# Designing an antibody Fv against a YafQ family toxin

The target is a type II toxin-antitoxin system YafQ family toxin from Olsenella.

Target sequence: MYRLSRTGQFDRDVKACLKRRWEGEALREAIAELANSDVTPIDARMRPHALSGEWKGYRAIHVPSKKLPPKDKWVLVYRVRGSELQLVRTGSHQIYQMK

Starting design: VH: QVQLVQSGAEVKKPGSSVKVSCKASGGTFSDLLISWVRQAPGQGLEWMGWIAIRFDITNYAQKFQGRVIITADESSNTAYMELNSLKSEDTAVYYCAKSLEIYDSSSGFYEFVGLDIWGQGTMVTVSS VL: DIVLTQTPLSLPVSLGDQASISCRSSQSLLDSNGNTYLHWYLQKPGQSPKLLIYKVSNRASGVPDRFSGSGSGTDFTLKISRVEAEDLGVYFCSQEVKGYHPTFGAGTKLELK

Structure prediction before any mutation:
Amino acid sequence: MYRLSRTGQFDRDVKACLKRRWEGEALREAIAELANSDVTPIDARMRPHALSGEWKGYRAIHVPSKKLPPKDKWVLVYRVRGSELQLVRTGSHQIYQMK
Amino acid sequence: QVQLVQSGAEVKKPGSSVKVSCKASGGTFSDLLISWVRQAPGQGLEWMGWIAIRFDITNYAQKFQGRVIITADESSNTAYMELNSLKSEDTAVYYCAKSLEIYDSSSGFYEFVGLDIWGQGTMVTVSS
Amino acid sequence: DIVLTQTPLSLPVSLGDQASISCRSSQSLLDSNGNTYLHWYLQKPGQSPKLLIYKVSNRASGVPDRFSGSGSGTDFTLKISRVEAEDLGVYFCSQEVKGYHPTFGAGTKLELK
Repeated sequence: MYRLSRTGQFDRDVKACLKRRWEGEALREAIAELANSDVTPIDARMRPHALSGEWKGYRAIHVPSKKLPPKDKWVLVYRVRGSELQLVRTGSHQIYQMK
Repeated sequence: QVQLVQSGAEVKKPGSSVKVSCKASGGTFSDLLISWVRQAPGQGLEWMGWIAIRFDITNYAQKFQGRVIITADESSNTAYMELNSLKSEDTAVYYCAKSLEIYDSSSGFYEFVGLDIWGQGTMVTVSS
Repeated sequence: DIVLTQTPLSLPVSLGDQASISCRSSQSLLDSNGNTYLHWYLQKPGQSPKLLIYKVSNRASGVPDRFSGSGSGTDFTLKISRVEAEDLGVYFCSQEVKGYHPTFGAGTKLELK
């Protein structure tokens, strides 16, 4: 299991997502899968992918919410560096413009 | 300052279960990473597992996988450790402890390191 | 599992002595992130353990500067420049290397001669 680390902006992003009543349990489950992804591959339905441009070296997944937000609207930006799972940003696709 | 207060001593029979509580005060409970560590009489320390409360993530030592359940109740600011199928060798003092959270200003990341605040311990005696 | 071997297991001292405690790990404790996850704890008689040093050499809050940690890779040392009565007890080293369960050394009992 990776060591968990996060930015202050990630914590603010999570609070903003929860204030919009986005499904916090879906985020926790996604993070739990990412944390264990050194042993068990994450569910392909989360569509993990590398980012490009100003986000080169980072990856994203889609948080598998059921209703709120609608499917594919919730992204989580992360990076694995050595033993660390670094949680960087989460929210709508607008976070890609706000690095 | 965070304080951790544990439930009282217990005497148990082999084959039974025990559930030890760890109540946190003086901080934000959801921010905590709580470990459970035991110490048999006259012995060293043995890590059992932890819970990252914010993420509801648990990690168990292989030795205890399948016998230990670590949970947290945010409404009561209390973490729990349940150990099932007790044996006489499970006789120990059981501690809860929180990880130190440190900020690295150069990277902008927070990480959990070590165990800076410990509960007072709960003696669990398993005897027939 | 990563085994931590402490020496000595018992360290008799007089107050004011310098004390040195060794911890040797069965594997390198250097993480791929560049950190070394080796910590030191003190357990005074009848008390819970207390964090003294984290990541080899960083003193925890409230720990006096007479405590210092050093080392790298597999070999680590805790030093006490002048032992005081409140320093007596059992010292544990601990590791939390990724991919392994946290483990503790067997302890070093610092006691009066």

Every structure and binding effect described here is a computational prediction, not a measurement.

## Heavy-chain CDR-H2 and CDR-H3

Problem 1. The substitution is H:Arg54→Lys (H: and L: mark the binder's heavy and light chains, each numbered sequentially; unprefixed residues are the target's). The arginine forms a salt bridge with Asp11 and hydrogen-bonds to the Arg28 backbone, but sits near the positive Arg6. Is the variant a poorer binder than the starting design?

Solution. No, it is predicted to be a better binder, and it becomes the reference, the best design so far, on which the next step builds. Lysine keeps the salt bridge, loses the backbone bond and stays close to Arg6. Its smaller charged group may be easier to accommodate there.

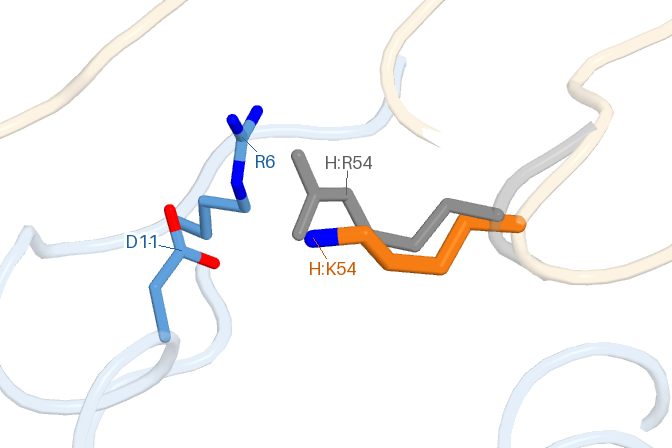
H:Arg54→Lys, with the old side chain gray, the new one orange, and target residues Arg6 and Asp11 blue. Only one of the repeated predictions is pictured each time, with dashes for its possible hydrogen bonds; the text counts only contacts that most of the models share.

Problem 2. H:Ile57 rests against Met1, Ile31 and Ala32, while H:Glu111 lies near another acid, Glu84. Does H:Ile57→Leu + H:Glu111→Thr improve recognition of the target?

Solution. Yes, predicted recognition improves, and both substitutions are kept. Leucine contacts Met1, Leu4 and Ala32, and threonine meets Ser5. Elsewhere, H:Phe112 gains a backbone hydrogen bond to Arg3, while L:Lys98 loses its salt bridge with Asp38. Relief of charge repulsion and a better hydrophobic fit are both plausible, but this step cannot separate them.

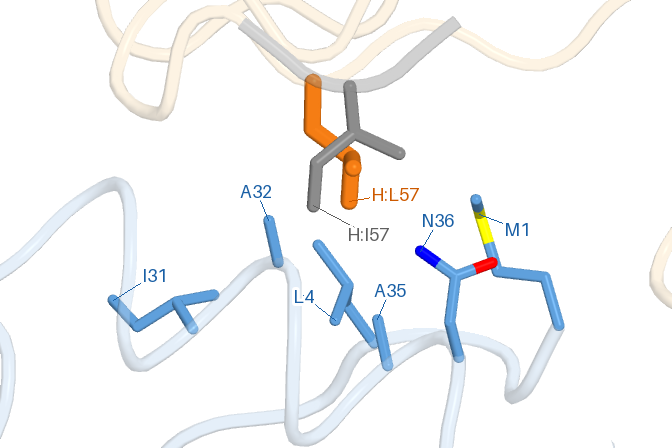
H:Ile57→Leu among target residues Met1, Leu4, Ile31 and Ala32.

## CDR-L3, CDR-H2 and the target's N-terminus

Problem 3. L:His101 makes no lasting contact with the target. Up, down or flat: how does L:His101→Arg affect binding?

Solution. Up, in the prediction, and this variant becomes the reference. Arginine makes no lasting contact either, so its contacts do not explain the gain. In the model of this reference, H:Thr111 hydrogen-bonds to Glu84.

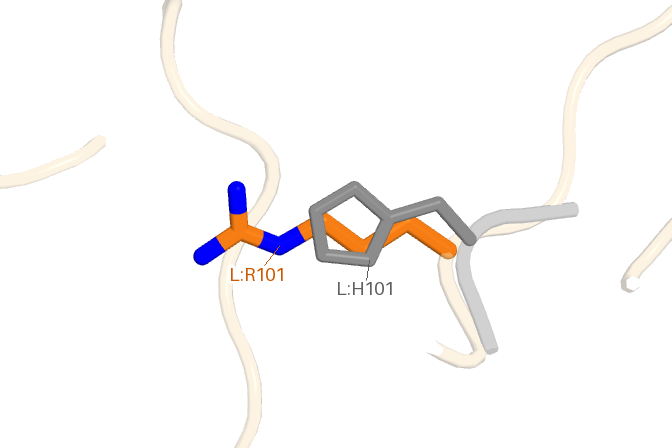
L:His101→Arg, with no target residue near enough to draw.

Problem 4. H:Leu57 lies against Met1, Leu4 and Ala32. Is binding preserved, improved or reduced following H:Leu57→Asp?

Solution. Predicted binding is greatly reduced, so leucine stays. The variant cannot be placed reliably on the target, leaving no new contacts to inspect. The likely trouble is that a carboxylate must shed water to enter this hydrophobic patch and finds no polar partner in return.

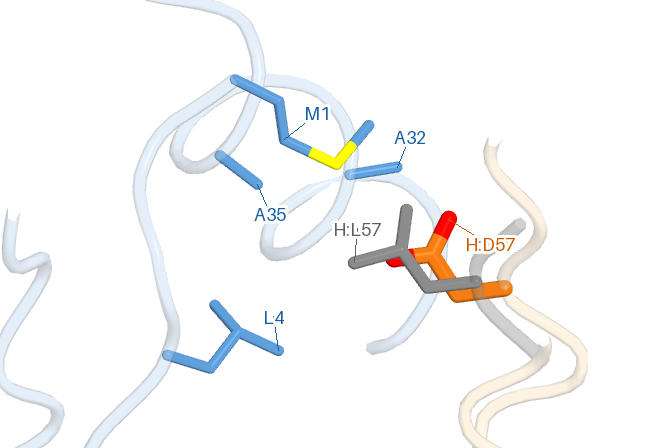
H:Leu57→Asp laid onto the earlier design's pose, beside target Met1, Leu4, Ala32 and Ala35.

Problem 5. L:Tyr100 leans on Arg3. Does binding get worse or better with L:Tyr100→Pro?

Solution. Most likely neither, by the prediction, and the reference stands. Proline touches Tyr2 and Arg3, L:Tyr37 gains a hydrogen bond to Arg3, and H:Phe55 loses contact with Phe10. A compact ring seems able to stand in for the aromatic one.

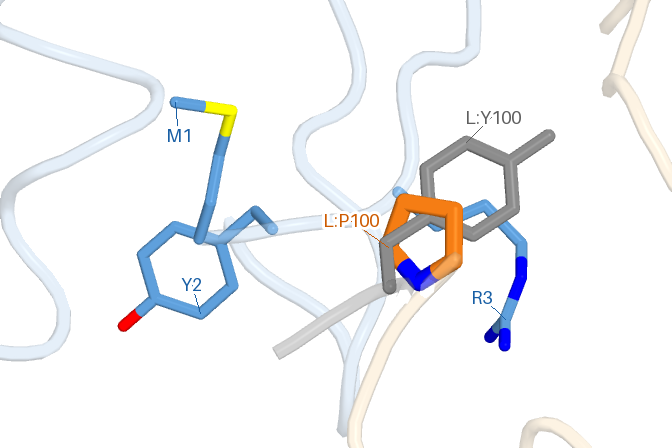
L:Tyr100→Pro beside target Met1, Tyr2 and Arg3.

Problem 6. L:Gly99 only grazes Met1. Would L:Gly99→Ile compromise the binder's hold on the target?

Solution. Yes, the modelled hold weakens, and glycine is retained. Isoleucine reaches Arg3, while neighbouring L:Tyr100 moves from Arg3 to Met1. A branched side chain may force the loop out of a shape that glycine permits.

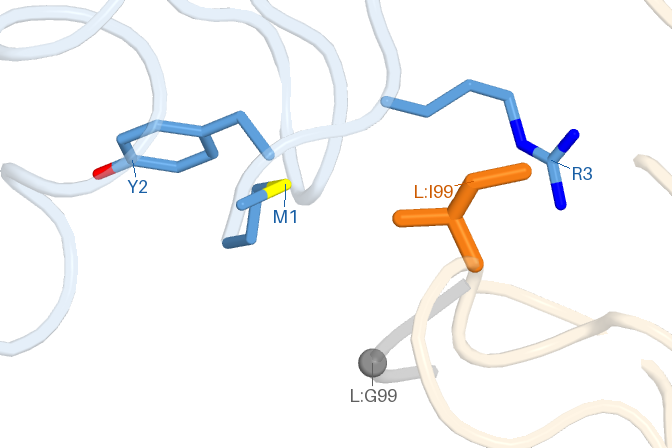
L:Gly99→Ile near target Met1, Tyr2 and Arg3, with the old binder laid onto the new pose.

## CDR-H3 and the target's strands

Problem 7. H:Phe109 spreads across Ser5, Arg6, Thr7, Gln86 and Val88. Is the H:Phe109→Gly variant a poorer binder than the reference?

Solution. No, it is predicted to be roughly equivalent, and it is not adopted. Glycine merely brushes Arg6, Thr7 and Gln86, and several contacts elsewhere are lost. However, backbone-mediated hydrogen bonds appear from H:Ser107 to Gln86 and from H:Thr111 to Leu4. The loop may compensate by settling differently.

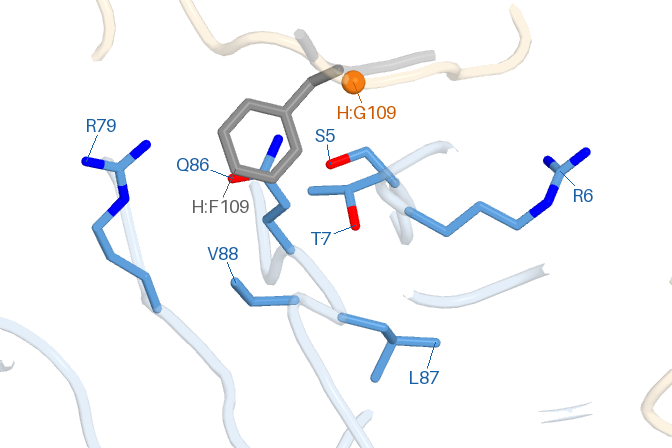
H:Phe109→Gly with target residues including Ser5, Arg6, Thr7, Gln86 and Val88.

Problem 8. H:Phe112 makes a backbone hydrogen bond to Arg3. Does H:Phe112→His confer improved recognition?

Solution. No; computed recognition is essentially unaffected, so phenylalanine stays. Histidine makes the same bond, which probably explains the tolerance, since the bond needs no particular side chain. H:Tyr110 gains packing against Arg6, and H:Thr111 switches from Glu84 to the Leu4 backbone.

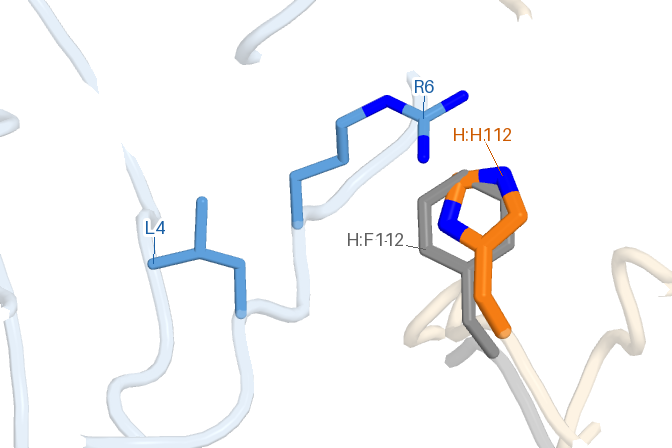
H:Phe112→His beside target Leu4 and Arg6.

Problem 9. H:Phe109 covers Ser5 to Thr7, Gln86 and Val88, and H:Phe112 has its backbone bond to Arg3. Does H:Phe109→Leu + H:Phe112→Tyr send binding up, send it down or leave it flat?

Solution. Predicted binding is flat, and neither substitution is kept. Leucine retains Ser5, Arg6 and Gln86, and tyrosine preserves the backbone bond. As in the previous two steps, neither position appears to require phenylalanine.

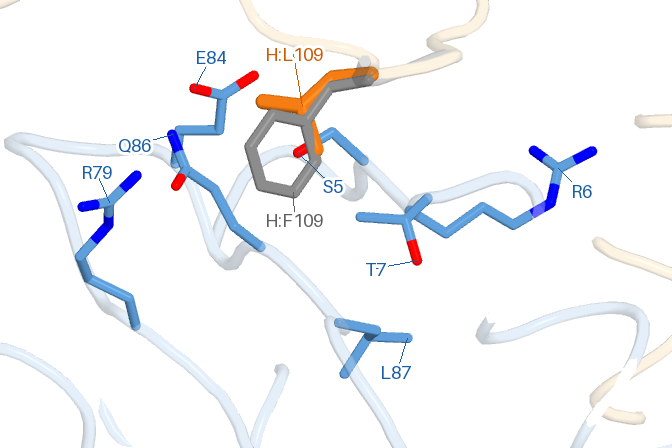
H:Phe109→Leu with target residues including Ser5, Arg6, Thr7 and Gln86.

## CDR-L1 and the heavy-chain loops

Problem 10. L:Asn33 touches Arg81, and L:Tyr37 lies against Arg3. Is binding preserved, improved or reduced following L:Asn33→Arg + L:Tyr37→Arg?

Solution. It is sharply reduced in the prediction, and the pair is discarded. L:Arg33 gains a salt bridge with Glu84 and a hydrogen bond to Ser5, but L:Arg37 presses a positive charge against Arg3. Across the interface, H:Lys54 loses its bridge to Asp11 and H:Leu57 leaves Leu4. Repulsion and a shifted pose may outweigh the new bonds, though neither substitution can be blamed alone.

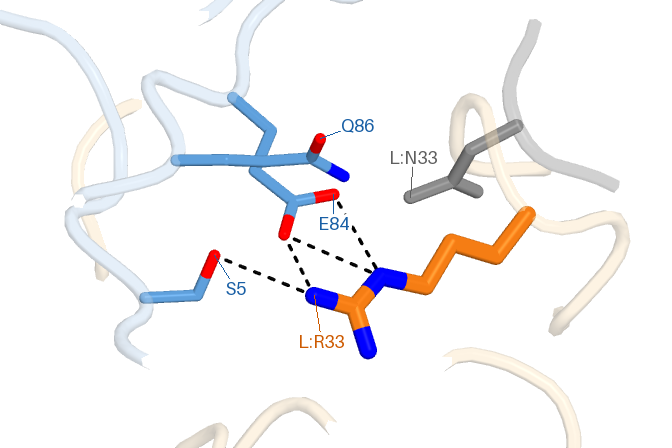
L:Asn33→Arg near target Ser5, Glu84 and Gln86, with the old binder laid onto the new pose.

Problem 11. H:Tyr110 hydrogen-bonds to Arg6, backbone to backbone. Does binding get worse or better with H:Tyr110→Asp?

Solution. Much worse, according to the prediction, so tyrosine stays. The backbone bond survives. H:Thr111 loses Glu84, and L:Asp31 loses Gly82 and the Ser83 backbone, but these shifts do not clearly account for so large a drop. One possibility is that a short, charged side chain is costly to shield from water here, even near an arginine.

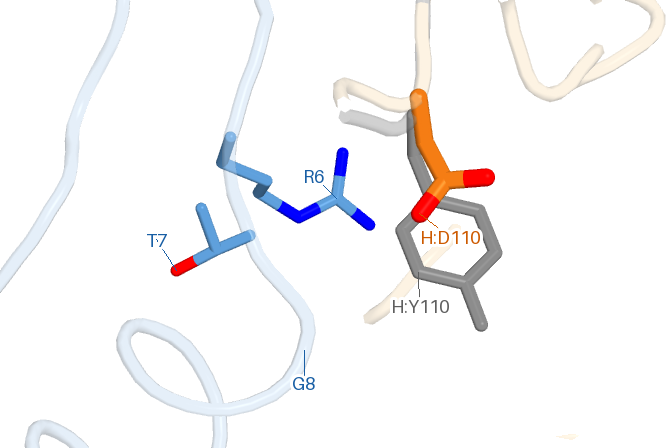
H:Tyr110→Asp beside target Arg6, Thr7 and Gly8.

Problem 12. The H:Phe109 ring contacts Ser5, Arg6, Thr7, Gln86 and Val88. Would H:Phe109→Tyr compromise the hold?

Solution. Unlikely; the modelled hold stays about the same, and the reference is unchanged. Tyrosine keeps only the stretch from Ser5 to Thr7, again suggesting a permissive site. H:Thr111 and L:Asp31 lose the same contacts as in step 11, so those losses alone probably did not cause that drop.

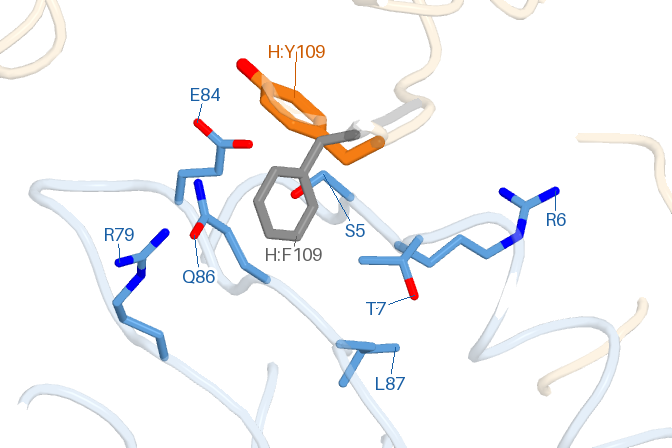
H:Phe109→Tyr with target residues including Ser5, Arg6, Thr7 and Gln86.

Problem 13. H:Asp56 has only glancing contact with Arg28. Is the H:Asp56→Asn variant a poorer binder than the reference?

Solution. No, it is computed to be about equivalent, and aspartate remains. Asparagine skims Arg28 in the same way, which suggests that the negative charge contributes little here.

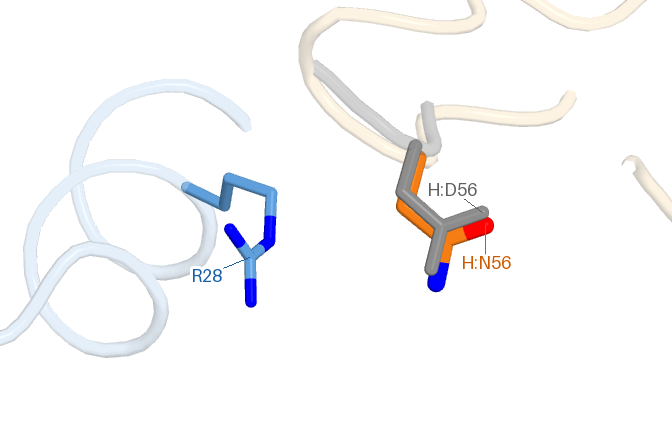
H:Asp56→Asn beside target Arg28.

Problem 14. H:Gly108 lightly brushes Arg6, Thr7 and Gly8. Does H:Gly108→Ser improve recognition?

Solution. No; predicted recognition hardly changes, and serine is not carried forward. It makes only faint contact with Thr7, while H:Tyr110 picks up Gly8. There seems to be room for a small side chain, but little for it to grip.

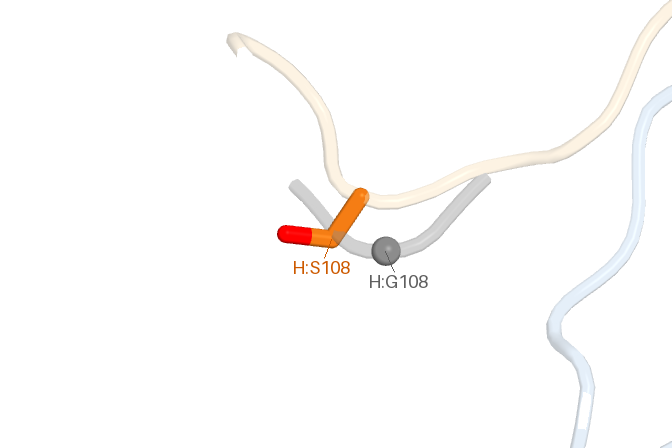
H:Gly108→Ser, with no target residue within drawing distance.

Problem 15. H:Asp56 scarcely reaches Arg28. Up, down or flat: what does H:Asp56→Glu do to binding?

Solution. Flat, as computed, so the reference stands. The longer glutamate lies against Arg28 and forms a salt bridge with it. That attraction may only just repay the cost of displacing water and ordering two flexible side chains.

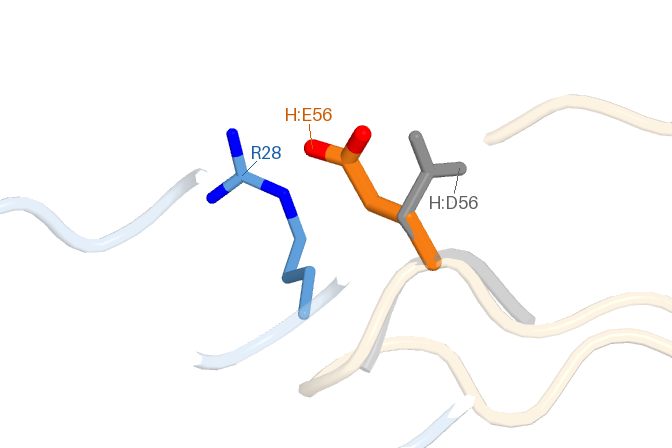
H:Asp56→Glu beside target Arg28.

Problem 16. L:Tyr37 rests against Arg3. Is binding preserved, improved or reduced following L:Tyr37→Trp?

Solution. Predicted binding is reduced, and tyrosine is retained. Tryptophan still contacts Arg3. The accompanying losses at H:Thr111 and L:Asp31 also occur in neutral steps, so the contacts leave the decline unexplained. The larger ring may simply fit less well.

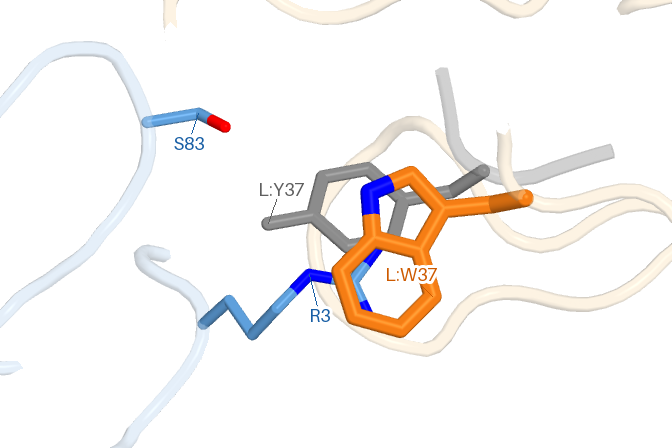
L:Tyr37→Trp beside target Arg3 and Ser83.

Problem 17. H:Phe109 spans Ser5 to Thr7, Gln86 and Val88, and H:Tyr110 pairs its backbone with that of Arg6. Does binding get worse or better with H:Phe109→Leu + H:Tyr110→Gln?

Solution. Most likely neither, the prediction says, and the pair is not adopted. Leucine contacts Ser5, Arg6 and Gln86, and glutamine keeps the backbone bond. An aromatic ring at H:110 thus seems dispensable in this pairing, which points to aspartate's charge or shortness as the difficulty in step 11.

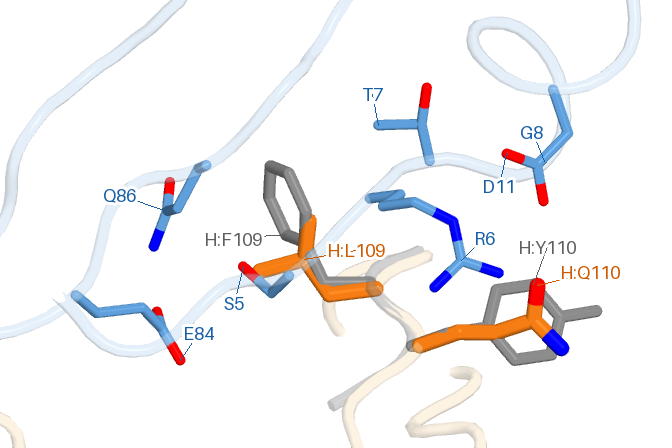
H:Phe109→Leu + H:Tyr110→Gln with target residues including Ser5, Arg6, Gly8, Asp11 and Gln86.

## The whole interface

The best design carries H:Arg54→Lys + H:Ile57→Leu + H:Glu111→Thr + L:His101→Arg. It is predicted to be a far better binder than the starting design, and its interface is modelled with confidence.

Final design: VH: QVQLVQSGAEVKKPGSSVKVSCKASGGTFSDLLISWVRQAPGQGLEWMGWIAIKFDLTNYAQKFQGRVIITADESSNTAYMELNSLKSEDTAVYYCAKSLEIYDSSSGFYTFVGLDIWGQGTMVTVSS VL: DIVLTQTPLSLPVSLGDQASISCRSSQSLLDSNGNTYLHWYLQKPGQSPKLLIYKVSNRASGVPDRFSGSGSGTDFTLKISRVEAEDLGVYFCSQEVKGYRPTFGAGTKLELK

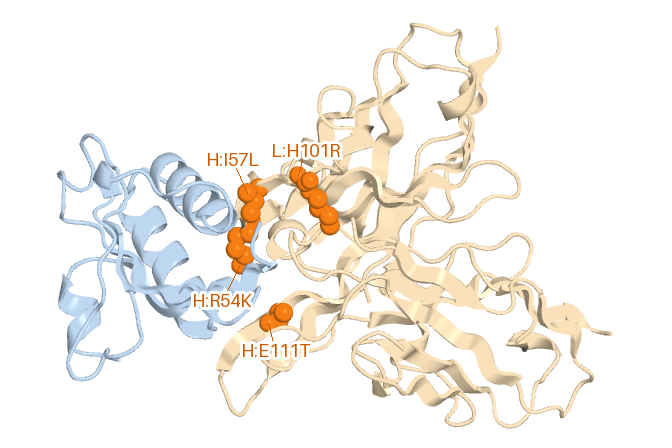
The final complex, with the target pale blue, the binder pale orange and side chains that differ from the start as orange spheres.

The predictions favor a binder that covers the target's hydrophobic patch with CDR-H2: H:Trp50 on Met1, H:Phe55 on Leu4, Phe10 and Ile31, and H:Leu57 on Met1, Leu4 and Ala32. Beside that patch, lysine is preferred to arginine at H:54 as the partner for Asp11.

In CDR-H3, the favored design makes backbone bonds from H:110 to Arg6 and from H:112 to Arg3, plus a salt bridge from H:Glu101 to Arg6. It places neutral threonine at H:111 near Glu84, although that change was tested only together with H:Leu57. Positions H:56, H:108, H:109, H:112 and L:100 accept the alternatives tried without predicted gain.

On the light chain, the predictions favor surrounding Arg3 with L:Tyr37 and acidic L:Glu96, keeping glycine at L:99 and, for reasons the contacts do not reveal, placing arginine at L:101. They disfavor aspartate at H:57 or H:110, extra bulk at L:37 or L:99, and paired arginines at L:33 and L:37.